Designing an antibody Fv against a Niabella outer membrane beta-barrel protein

Target sequence, whose residues appear below without a chain label: MTKKYLLLTIAIACCYPSHAQIFEPDYSKLRVAVSGGYAYRLGKKPSGDPYFRDISQGPVFNAGLIYFFNSKHGLGADYSLFSTAGSLASPSVLSNIKIAYFGASYHFRQPVFNEKAEWLSGIGVGYIGYRDQGWIDRVEGTIKGGSVGTFLATGIDFKIVKGLSAGIDINLYGGSLSSITRNGSTTELEGDNRESLTRVESVAGLRYNF

Starting Fv, its heavy and light chains each numbered sequentially: VH: EVQLVESGGGLVQPGGSLRLSCAASGFTYLLRIIHWVRQAPGKGLEWVGWIIFGVDSTDYADSVKGRFTISADTSKNTAYLQMNSLRAEDTAVYYCARNQIALDYWGQGTLVTVSS VL: DIQMTQSPSSLSASVGDRVTITCRASQDIRSLLAWYQQKPGKAPKLLIYSASSLQSGVPSRFSGSGSGTDFTLTISSLQPEDFATYYCQQNFKRPPTFGQGTKVEIK

This is the structural model for those sequences.
């Protein structure tokens, strides 16, 4: 294209965006969500052990943003923070564990129940990080690690008022530590010695659609 | 499932050295505490020491302090008991055991005999 | 060091008997006591933790009680597979220490 036609093409595109929007069906383009709930880690744990039972479950906080490029399909960013704690007496151990996920996702939504609700599902990939900050045998210390994280979600949003919904989600996060860092020193973990960061959660919260 | 397997036992002369291994498997969490416990023939259980993986914190019974060293290779989930300056009274079956709230999983043991 | 003293050192009993083994600590260990069973040629097996909590997979005929310095392991109805040596262990203060053991024999 000549320089004149390129400028005219840009000008026409700038002038036509509002006209093209007139021909599309109305749909919300942005979904912002915050949720809270409870999660269970799916890694193998010793049976009957209160410490491992305590650190394998806990509260979770989620936040997410989805941009829908049509009425059904969107791309999003998702954050989830799992928190738990546990203790042992001998040797004395106090653990404060956080497992955080941040990633990008694809989402699909479908109206259900005569458009009073929407079913959503999602799949994503990102980073899942592990941090244990506590006391081990009277020595304060921090263990950190992370991996590629995966995300699967399904849930239902129920409309309350225009734009505002309440929803329930069941989410699955996947990850596995292949290395840990402790006080600046990194150790590789092999095969069966990798710690699973996989967890399932049930959350409820509020969504706002613009 | 959790499994612990000791190895490296055998016959050694007084004053000699021997290194035992405890290979652990089936763990899915980072916190791993391994104890060494020994049992002389026909006698009761005697705690030898522990290691906390990841932070390399160790402790020892007074009877072995200064002669025995516990170490770990966290990447292989394996604990080691280096026994130096061995004495006849160190003759025992040596077990490794996992500590949670108590010693809930034990290996089968490896025999160490200290004899001229 | 906290010394753990078991009583009796051995006992003879018949299948179906109620068996009681005691363990006394030289100082207060609160409820941080474990009981182990050991059969000849085998590794010890955890029965009871925290004085009274039954380990998963252990038959309900086993029970533990006590706190402070005096602890009891009870087998409500002795079975043939229960003939073994039993050890208590405190894990309140380092070093962890074991009782000397109680051998339960068939009468």
């Amino acid at each position: 294209m000549t320089k004149k036609y390129l400028l005219l093409t840009i000008a026409i595109a700038c002038c036509y965006p509002s006209h093209a929007q007139i021909f599309e069906p109305d749909y919300s383009k942005l979904r912002v969500a915050v949720s809270g709930g409870y999660a269970y880690r799916l890694g193998k744990k010793p049976s009957g052990d209160p410490y491992f039972r305590d650190i394998s479950q806990g509260p979770v906080f989620n936040a997410g943003l989805i941009y829908f490029f049509n009425s059904k399909h969107g791309l999003g960013a998702d954050y989830s923070l799992f928190s738990t704690a546990g203790s042992l007496a001998s040797p004395s151990v106090l653990s404060n564990i956080k497992i955080a996920y941040f990633g990008a996702s694809y989402h699909f939504r479908q109206p259900v129940f005569n458009e009073k609700a929407e079913w959503l599902s999602g799949i994503g990939v990102g980073y899942i990080g592990y941090r244990d900050q506590g006391w081990i045998d009277r020595v304060e210390g921090t263990i950190k690690g992370g991996s590629v994280g995966t995300f699967l979600a399904t849930g239902i949003d129920f409309k309350i008022v225009k734009g505002l919904s309440a929803g329930i989600d069941i989410n699955l996060y996947g990850g596995s530590l292949s290395s840990i860092t402790r006080n600046g020193s990194t150790t590789e973990l092999e095969g069966d010695n990798r710690e699973s960061l996989t967890r399932v959660e049930s959350v409820a919260g509020l969504r706002y659609n613009f | 499932e959790v499994q612990l397997v000791e190895s490296g036992g055998g016959l050694v002369q007084p004053g000699g050295s021997l290194r035992l291994s405890c290979a652990a498997s089936g763990f899915t969490y980072l916190l791993r505490i391994i104890h060494w416990v020994r049992q002389a023939p026909g006698k009761g259980l005697e705690w030898v020491g522990w290691i906390i993986f990841g932070v390399d914190s160790t402790d020892y019974a007074d009877s072995v302090k200064g002669r025995f060293t516990i170490s770990a290779d966290t990447s292989k989930n394996t604990a080691y008991l280096q026994m130096n300056s061995l004495r006849a009274e160190d003759t025992a079956v040596y077990y490794c055991a996992r500590n949670q709230i108590a010693l809930d999983y034990w290996g089968q043991g490896t025999l160490v005999t200290v004899s001229s | 060091d906290i010394q753990m003293t078991q009583s009796p050192s051995s006992l003879s009993a018949s299948v179906g008997d109620r068996v009681t083994i005691t363990c006394r600590a030289s100082q207060d260990i609160r409820s941080l006591l474990a009981w182990y069973q050991q059969k000849p040629g085998k590794a010890p097996k955890l029965l009871i933790y925290s004085a009274s909590s039954l380990q998963s997979g252990v038959p309900s005929r086993f029970s533990g009680s006590g706190s402070g310095t005096d602890f009891t392991l009870t087998i409500s109805s002795l079975q043939p597979e229960d003939f073994a040596t039993y050890y208590c262990q405190q894990n309140f203060k380092r070093p962890p220490t074991f009782g000397q053991g109680t051998k339960v024999e068939i009468k």

Every structure and binding effect here comes from computation, not experiment.

Does light N91L, replacing an asparagine that only grazes S90, enhance binding in round 1?

Prediction: No, it reduces binding, and the complex cannot be modelled reliably. This position may prefer a side chain that can hydrogen-bond, though so faint a contact explains little.

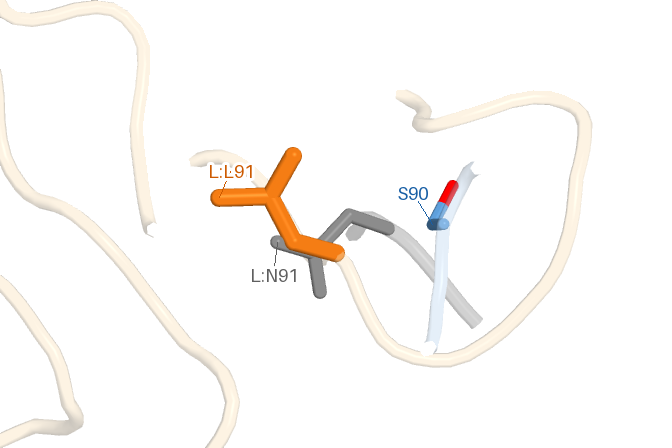
Light N91L near S90, with the old side chain gray, the new one orange and the target blue. The close-ups each come from a single predicted structure, whose polar contacts are dashed; some don't hold up in repeat predictions, and the text doesn't count them.

In round 2, heavy N99 hydrogen-bonds to the S90 backbone and heavy Q100 rests against D49 and F52. Does heavy N99Q + Q100E improve on the reference, the best design so far?

Prediction: Yes, binding improves greatly, and this becomes the reference. Heavy Q99 keeps the S90 bond, while heavy E100 stays against F52 and hydrogen-bonds to S47. The pair may fit these target loops better, but neither substitution can take sole credit.

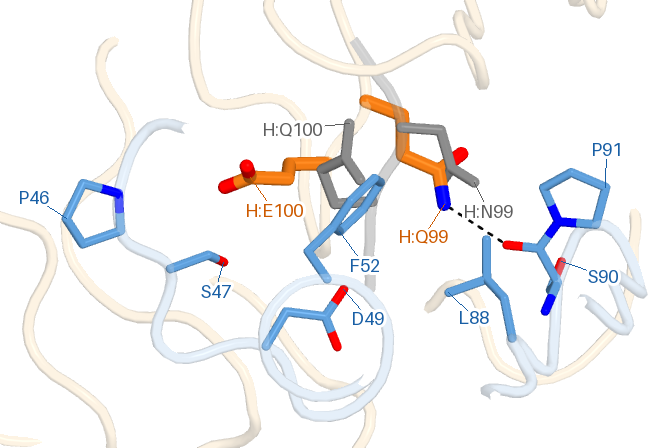
Heavy N99Q + Q100E with S47, D49, F52 and S90.

How does round 3's heavy G54I rate, at a CDR-H2 glycine with no lasting target contact?

Prediction: Beneficial, most likely, and it joins the reference. The isoleucine packs against I180, probably burying hydrophobic surface that glycine leaves uncovered.

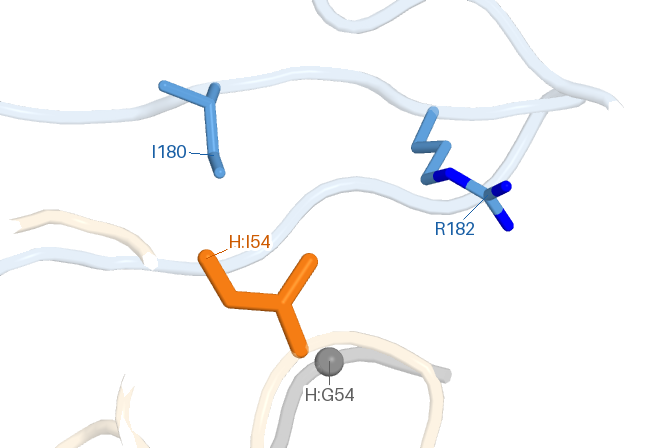
Heavy G54I beside I180 and R182.

Heavy R32 lies against N193, hydrogen-bonding to its side chain and backbone. Does heavy R32K enhance binding in round 4?

Prediction: No, binding is essentially unaltered, and arginine stays. Lysine retains the side-chain bond, which may be enough here.

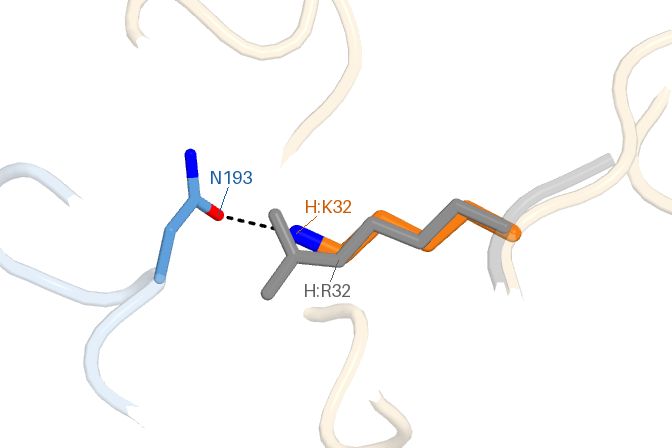
Heavy R32K next to N193.

Round 5 brings heavy V55D, at a valine touching I136 and R182. Does binding improve over the reference?

Prediction: No, it is on a par, so valine remains. Aspartate keeps both contacts and forms a salt bridge with R182, but heavy S57 loses its hydrogen bond to D137. Gain and loss may cancel.

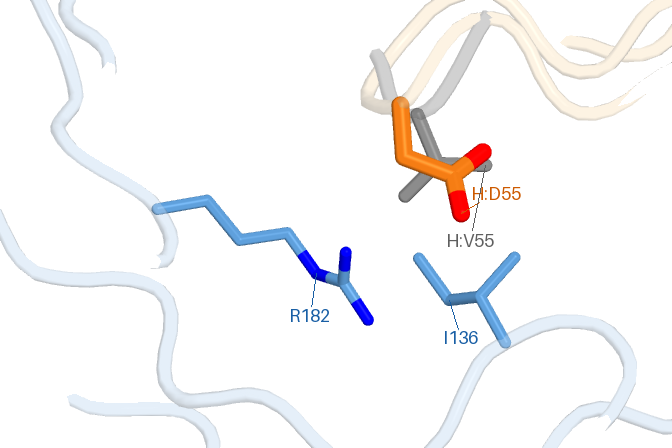
Heavy V55D with I136 and R182.

How does heavy I54Y rate in round 6, replacing the isoleucine against I180?

Prediction: Harmful, most likely. Tyrosine still reaches I180, but heavy Y29 loses its contacts with K44 and the K45 backbone. The site seems to suit a moderate aliphatic group better than a large ring.

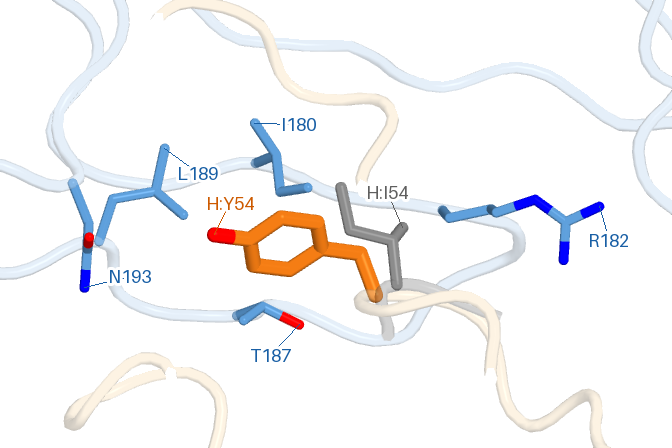
Heavy I54Y among I180, R182, T187 and L189.

Heavy Y29 contacts K44, F52 and I55 and hydrogen-bonds to the K45 backbone, heavy I33 touches P91, and light K93 has no stable partner. Does round 7's heavy Y29F + heavy I33Y + light K93Q enhance binding?

Prediction: No, it reduces binding sharply, leaving no dependable model of the complex. Removing the tyrosine hydroxyl or crowding P91 could be responsible, but the three effects cannot be separated.

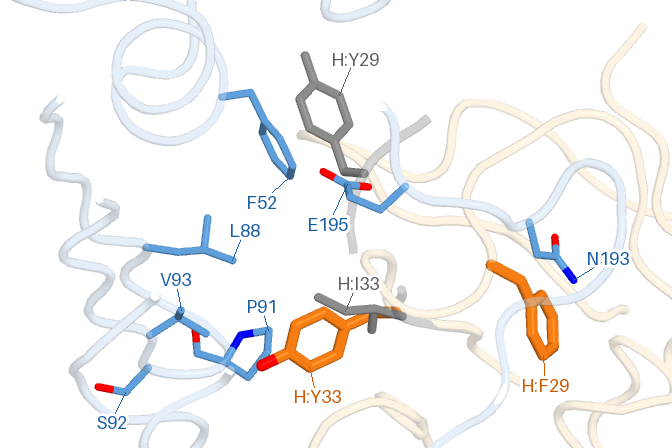
Heavy Y29F + I33Y, laid onto the earlier design's pose, near F52, P91 and V93.

In round 8, heavy I101 touches D49, heavy A102 makes no consistent contact, and light N91 now hydrogen-bonds to S90. Does heavy I101A + heavy A102G + light N91Y outdo the reference?

Prediction: Yes, binding improves, and all three are carried forward. Heavy A101 sits against G48, while light Y91 and the backbones of heavy E100 and G102 hydrogen-bond to D49. Smaller CDR-H3 side chains plausibly let D49 approach the backbone, and tyrosine offers a hydrogen-bond donor that leucine lacks. Their separate contributions are unknown.

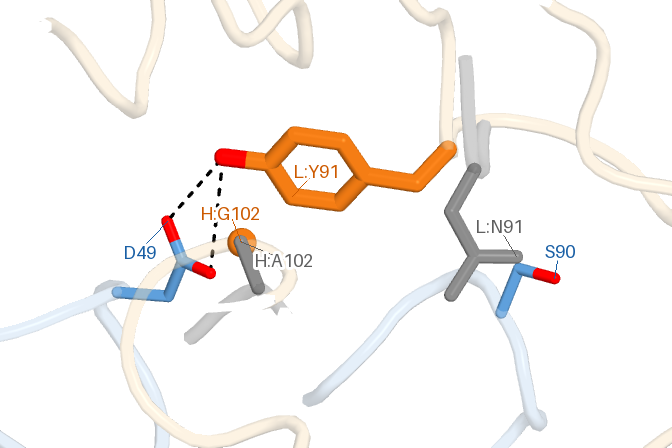
Light N91Y + heavy A102G with D49 and S90.

Light Y49 packs against G48 and hydrogen-bonds to its backbone, and light F92 touches A89. How does light Y49N + F92I rate in round 9?

Prediction: Neutral, most likely, so the reference stands. Light N49 touches G48 without the bond, and light I92 only brushes A89 and S90. Heavy E100, heavy G102 and light S50 also lose their bonds to D49. The contacts do not explain why this costs so little.

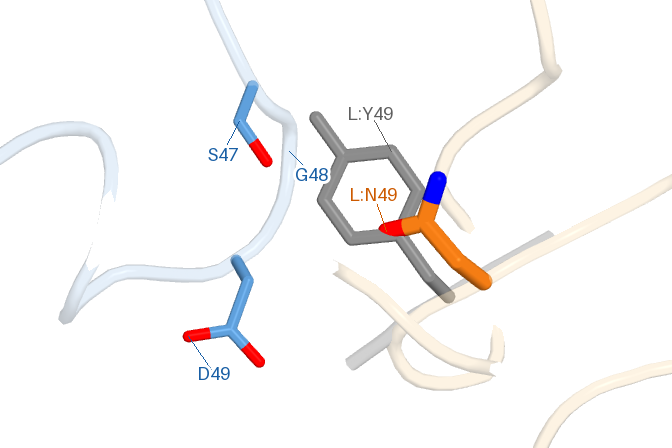
Light Y49N near S47, G48 and D49.

Does heavy R32K + Q99N enhance binding in round 10, replacing residues that hydrogen-bond to N193 and the S90 backbone, respectively?

Prediction: No, it reduces binding. Both bonds disappear, as do the three D49 bonds lost in round 9. Since heavy R32K alone was neutral on an earlier reference, suspicion falls on the shorter asparagine, although it did reach S90 in the starting design.

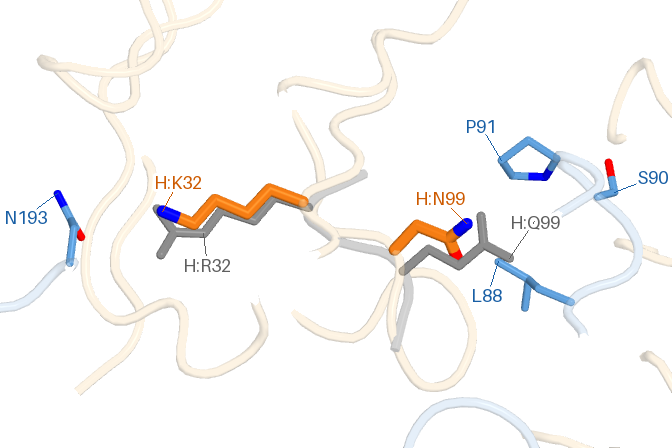
Heavy R32K + Q99N with S90, P91 and N193.

Round 11 makes heavy I52F, at an isoleucine nestled against P91, I136 and D137. Is binding better than the reference's?

Prediction: No, it declines steeply. The ring touches V93 and I136 but leaves P91 and D137. Heavy L31 loses F52 and V93, and light R94 loses its salt bridge to D137. Phenylalanine is probably too bulky and displaces its neighbors.

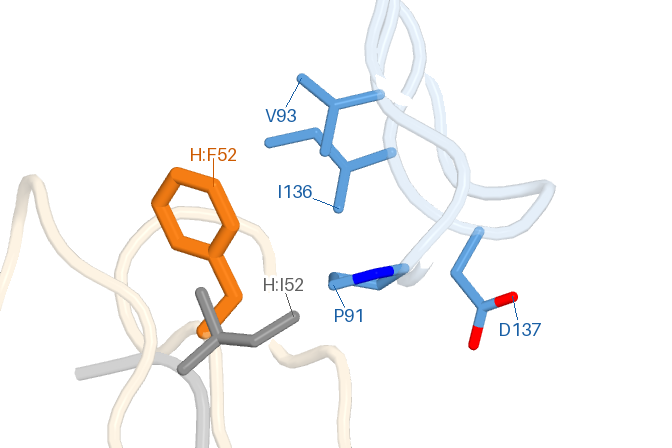
Heavy I52F among P91, V93, I136 and D137.

How does light R94K rate in round 12, where the arginine pairs with D137 but lies near the like-charged R138?

Prediction: Neutral, most likely, and arginine is kept. Lysine merely skims S90. Losing the salt bridge may be offset by escaping the repulsion.

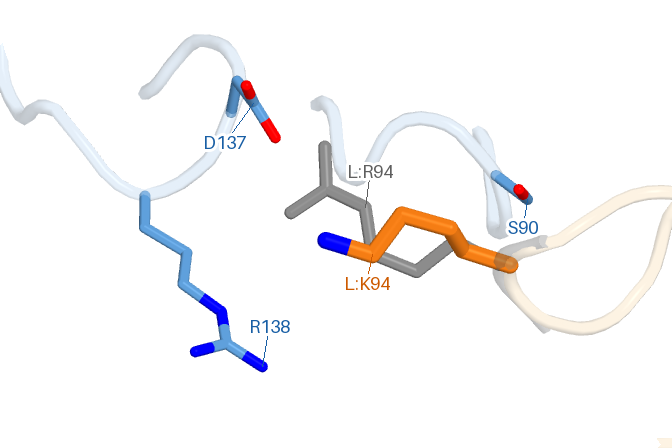
Light R94K with S90, D137 and R138.

Heavy Y29 contacts K44, K45, F52 and I55, heavy I52 contacts P91, I136 and D137, and heavy E100 touches F52 and bonds to D49 through its backbone. Does round 13's heavy Y29N + I52V + E100K enhance binding?

Prediction: No, it reduces binding. Heavy N29 makes just a hydrogen bond to K44, heavy V52 keeps only P91, and heavy K100 only F52. Heavy G102 and light Y91 lose their D49 bonds too. Reduced hydrophobic packing is a plausible cause, though no substitution is isolated.

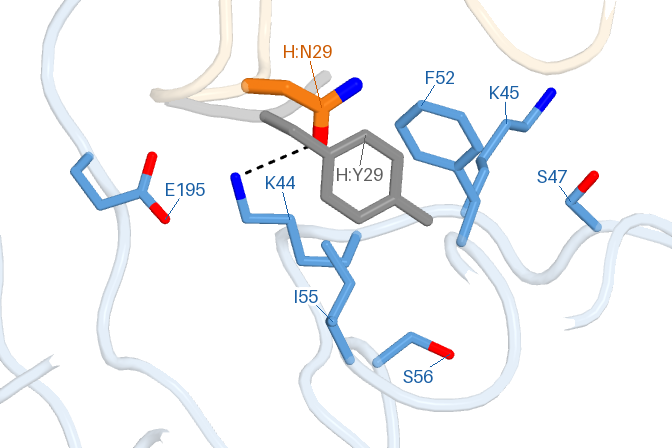
Heavy Y29N near K44, K45, F52 and I55.

In round 14, heavy L30 rests on Y130, I180 and E195, and light R94 pairs with D137. Does heavy L30I + light R94E improve on the reference?

Prediction: No, binding declines. Heavy I30 keeps those contacts, adding I143 and a backbone hydrogen bond to E195, but light E94 puts a negative charge beside D137, and three bonds to D49 vanish. Repulsion is the likelier culprit, though neither substitution is tried alone.

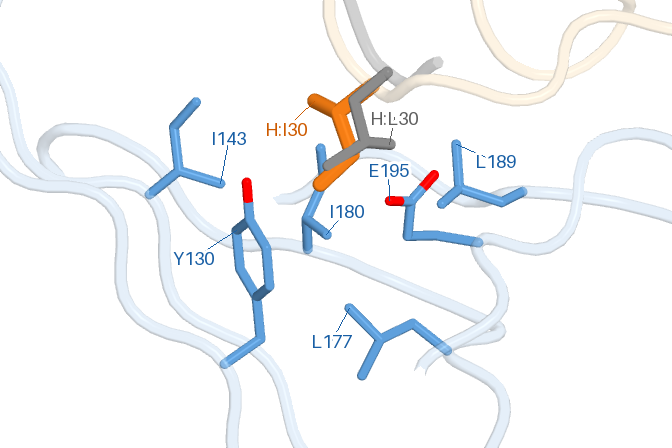
Heavy L30I among Y130, I143, I180 and E195.

How does light F92Y rate in round 15, at the CDR-L3 ring touching A89?

Prediction: Neutral, most likely, so phenylalanine stays. Tyrosine makes the same contact, and its hydroxyl apparently finds no target partner.

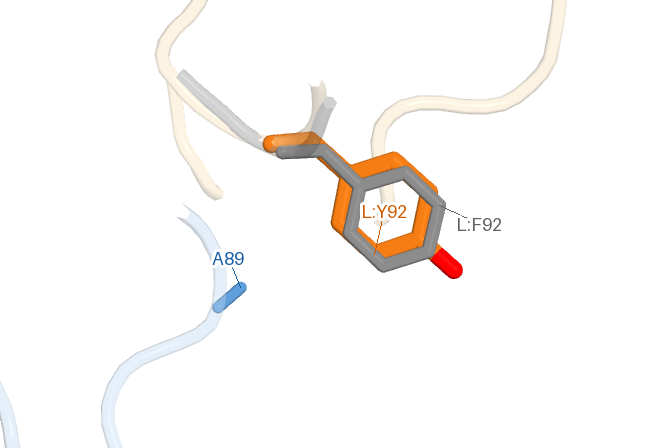
Light F92Y beside A89.

Heavy S57 hydrogen-bonds to D137, and light F92 leans on A89. Does heavy S57T + light F92N enhance binding in round 16?

Prediction: No, binding is about the same, and the reference holds. Threonine's hydroxyl preserves the D137 bond, while asparagine hardly reaches A89 or S90, again suggesting that light position 92 contributes little.

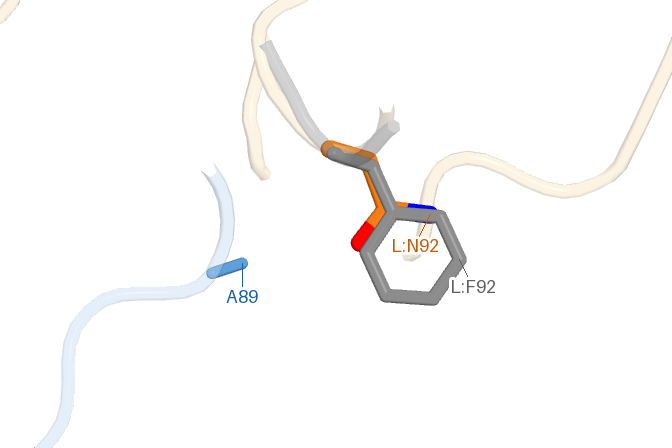
Light F92N next to A89.

The best design is the round 8 reference, carrying heavy G54I + N99Q + Q100E + I101A + A102G and light N91Y. Its interface is confidently modelled, and it is predicted to bind far better than the start.

Final sequence: VH: EVQLVESGGGLVQPGGSLRLSCAASGFTYLLRIIHWVRQAPGKGLEWVGWIIFIVDSTDYADSVKGRFTISADTSKNTAYLQMNSLRAEDTAVYYCARQEAGLDYWGQGTLVTVSS VL: DIQMTQSPSSLSASVGDRVTITCRASQDIRSLLAWYQQKPGKAPKLLIYSASSLQSGVPSRFSGSGSGTDFTLTISSLQPEDFATYYCQQYFKRPPTFGQGTKVEIK

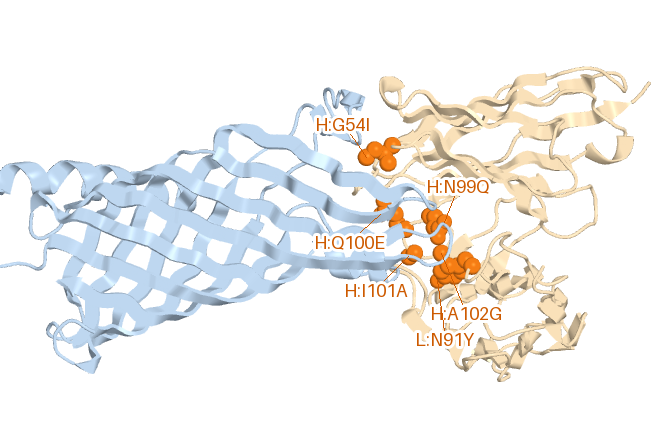
The final complex, target pale blue and binder pale orange, with side chains that differ from the start as orange spheres.

What does this target want from a binder?

The predictions favor hydrophobic packing from heavy Y29, L30 and L31 across F52, I55, V93, Y130 and I180, with isoleucine at heavy 52 against P91 and I136. Isoleucine is also preferred at heavy 54, although its I180 contact is not evident in the final model. Around the G48–D49 and S90 loops, they favor heavy Q99 and E100, small residues at heavy 101 and 102, and a hydrogen-bonding tyrosine at light 91, each supported only in combination.

Light 92 appears permissive, as do lysine alone at heavy 32 or light 94 and aspartate at heavy 55, so an extra salt bridge need not improve predicted binding. The predictions disfavor aromatic rings at heavy 52 and 54 and leucine at light 91. Less certainly, they argue against replacing heavy Y29 or placing an acid at light 94 beside D137.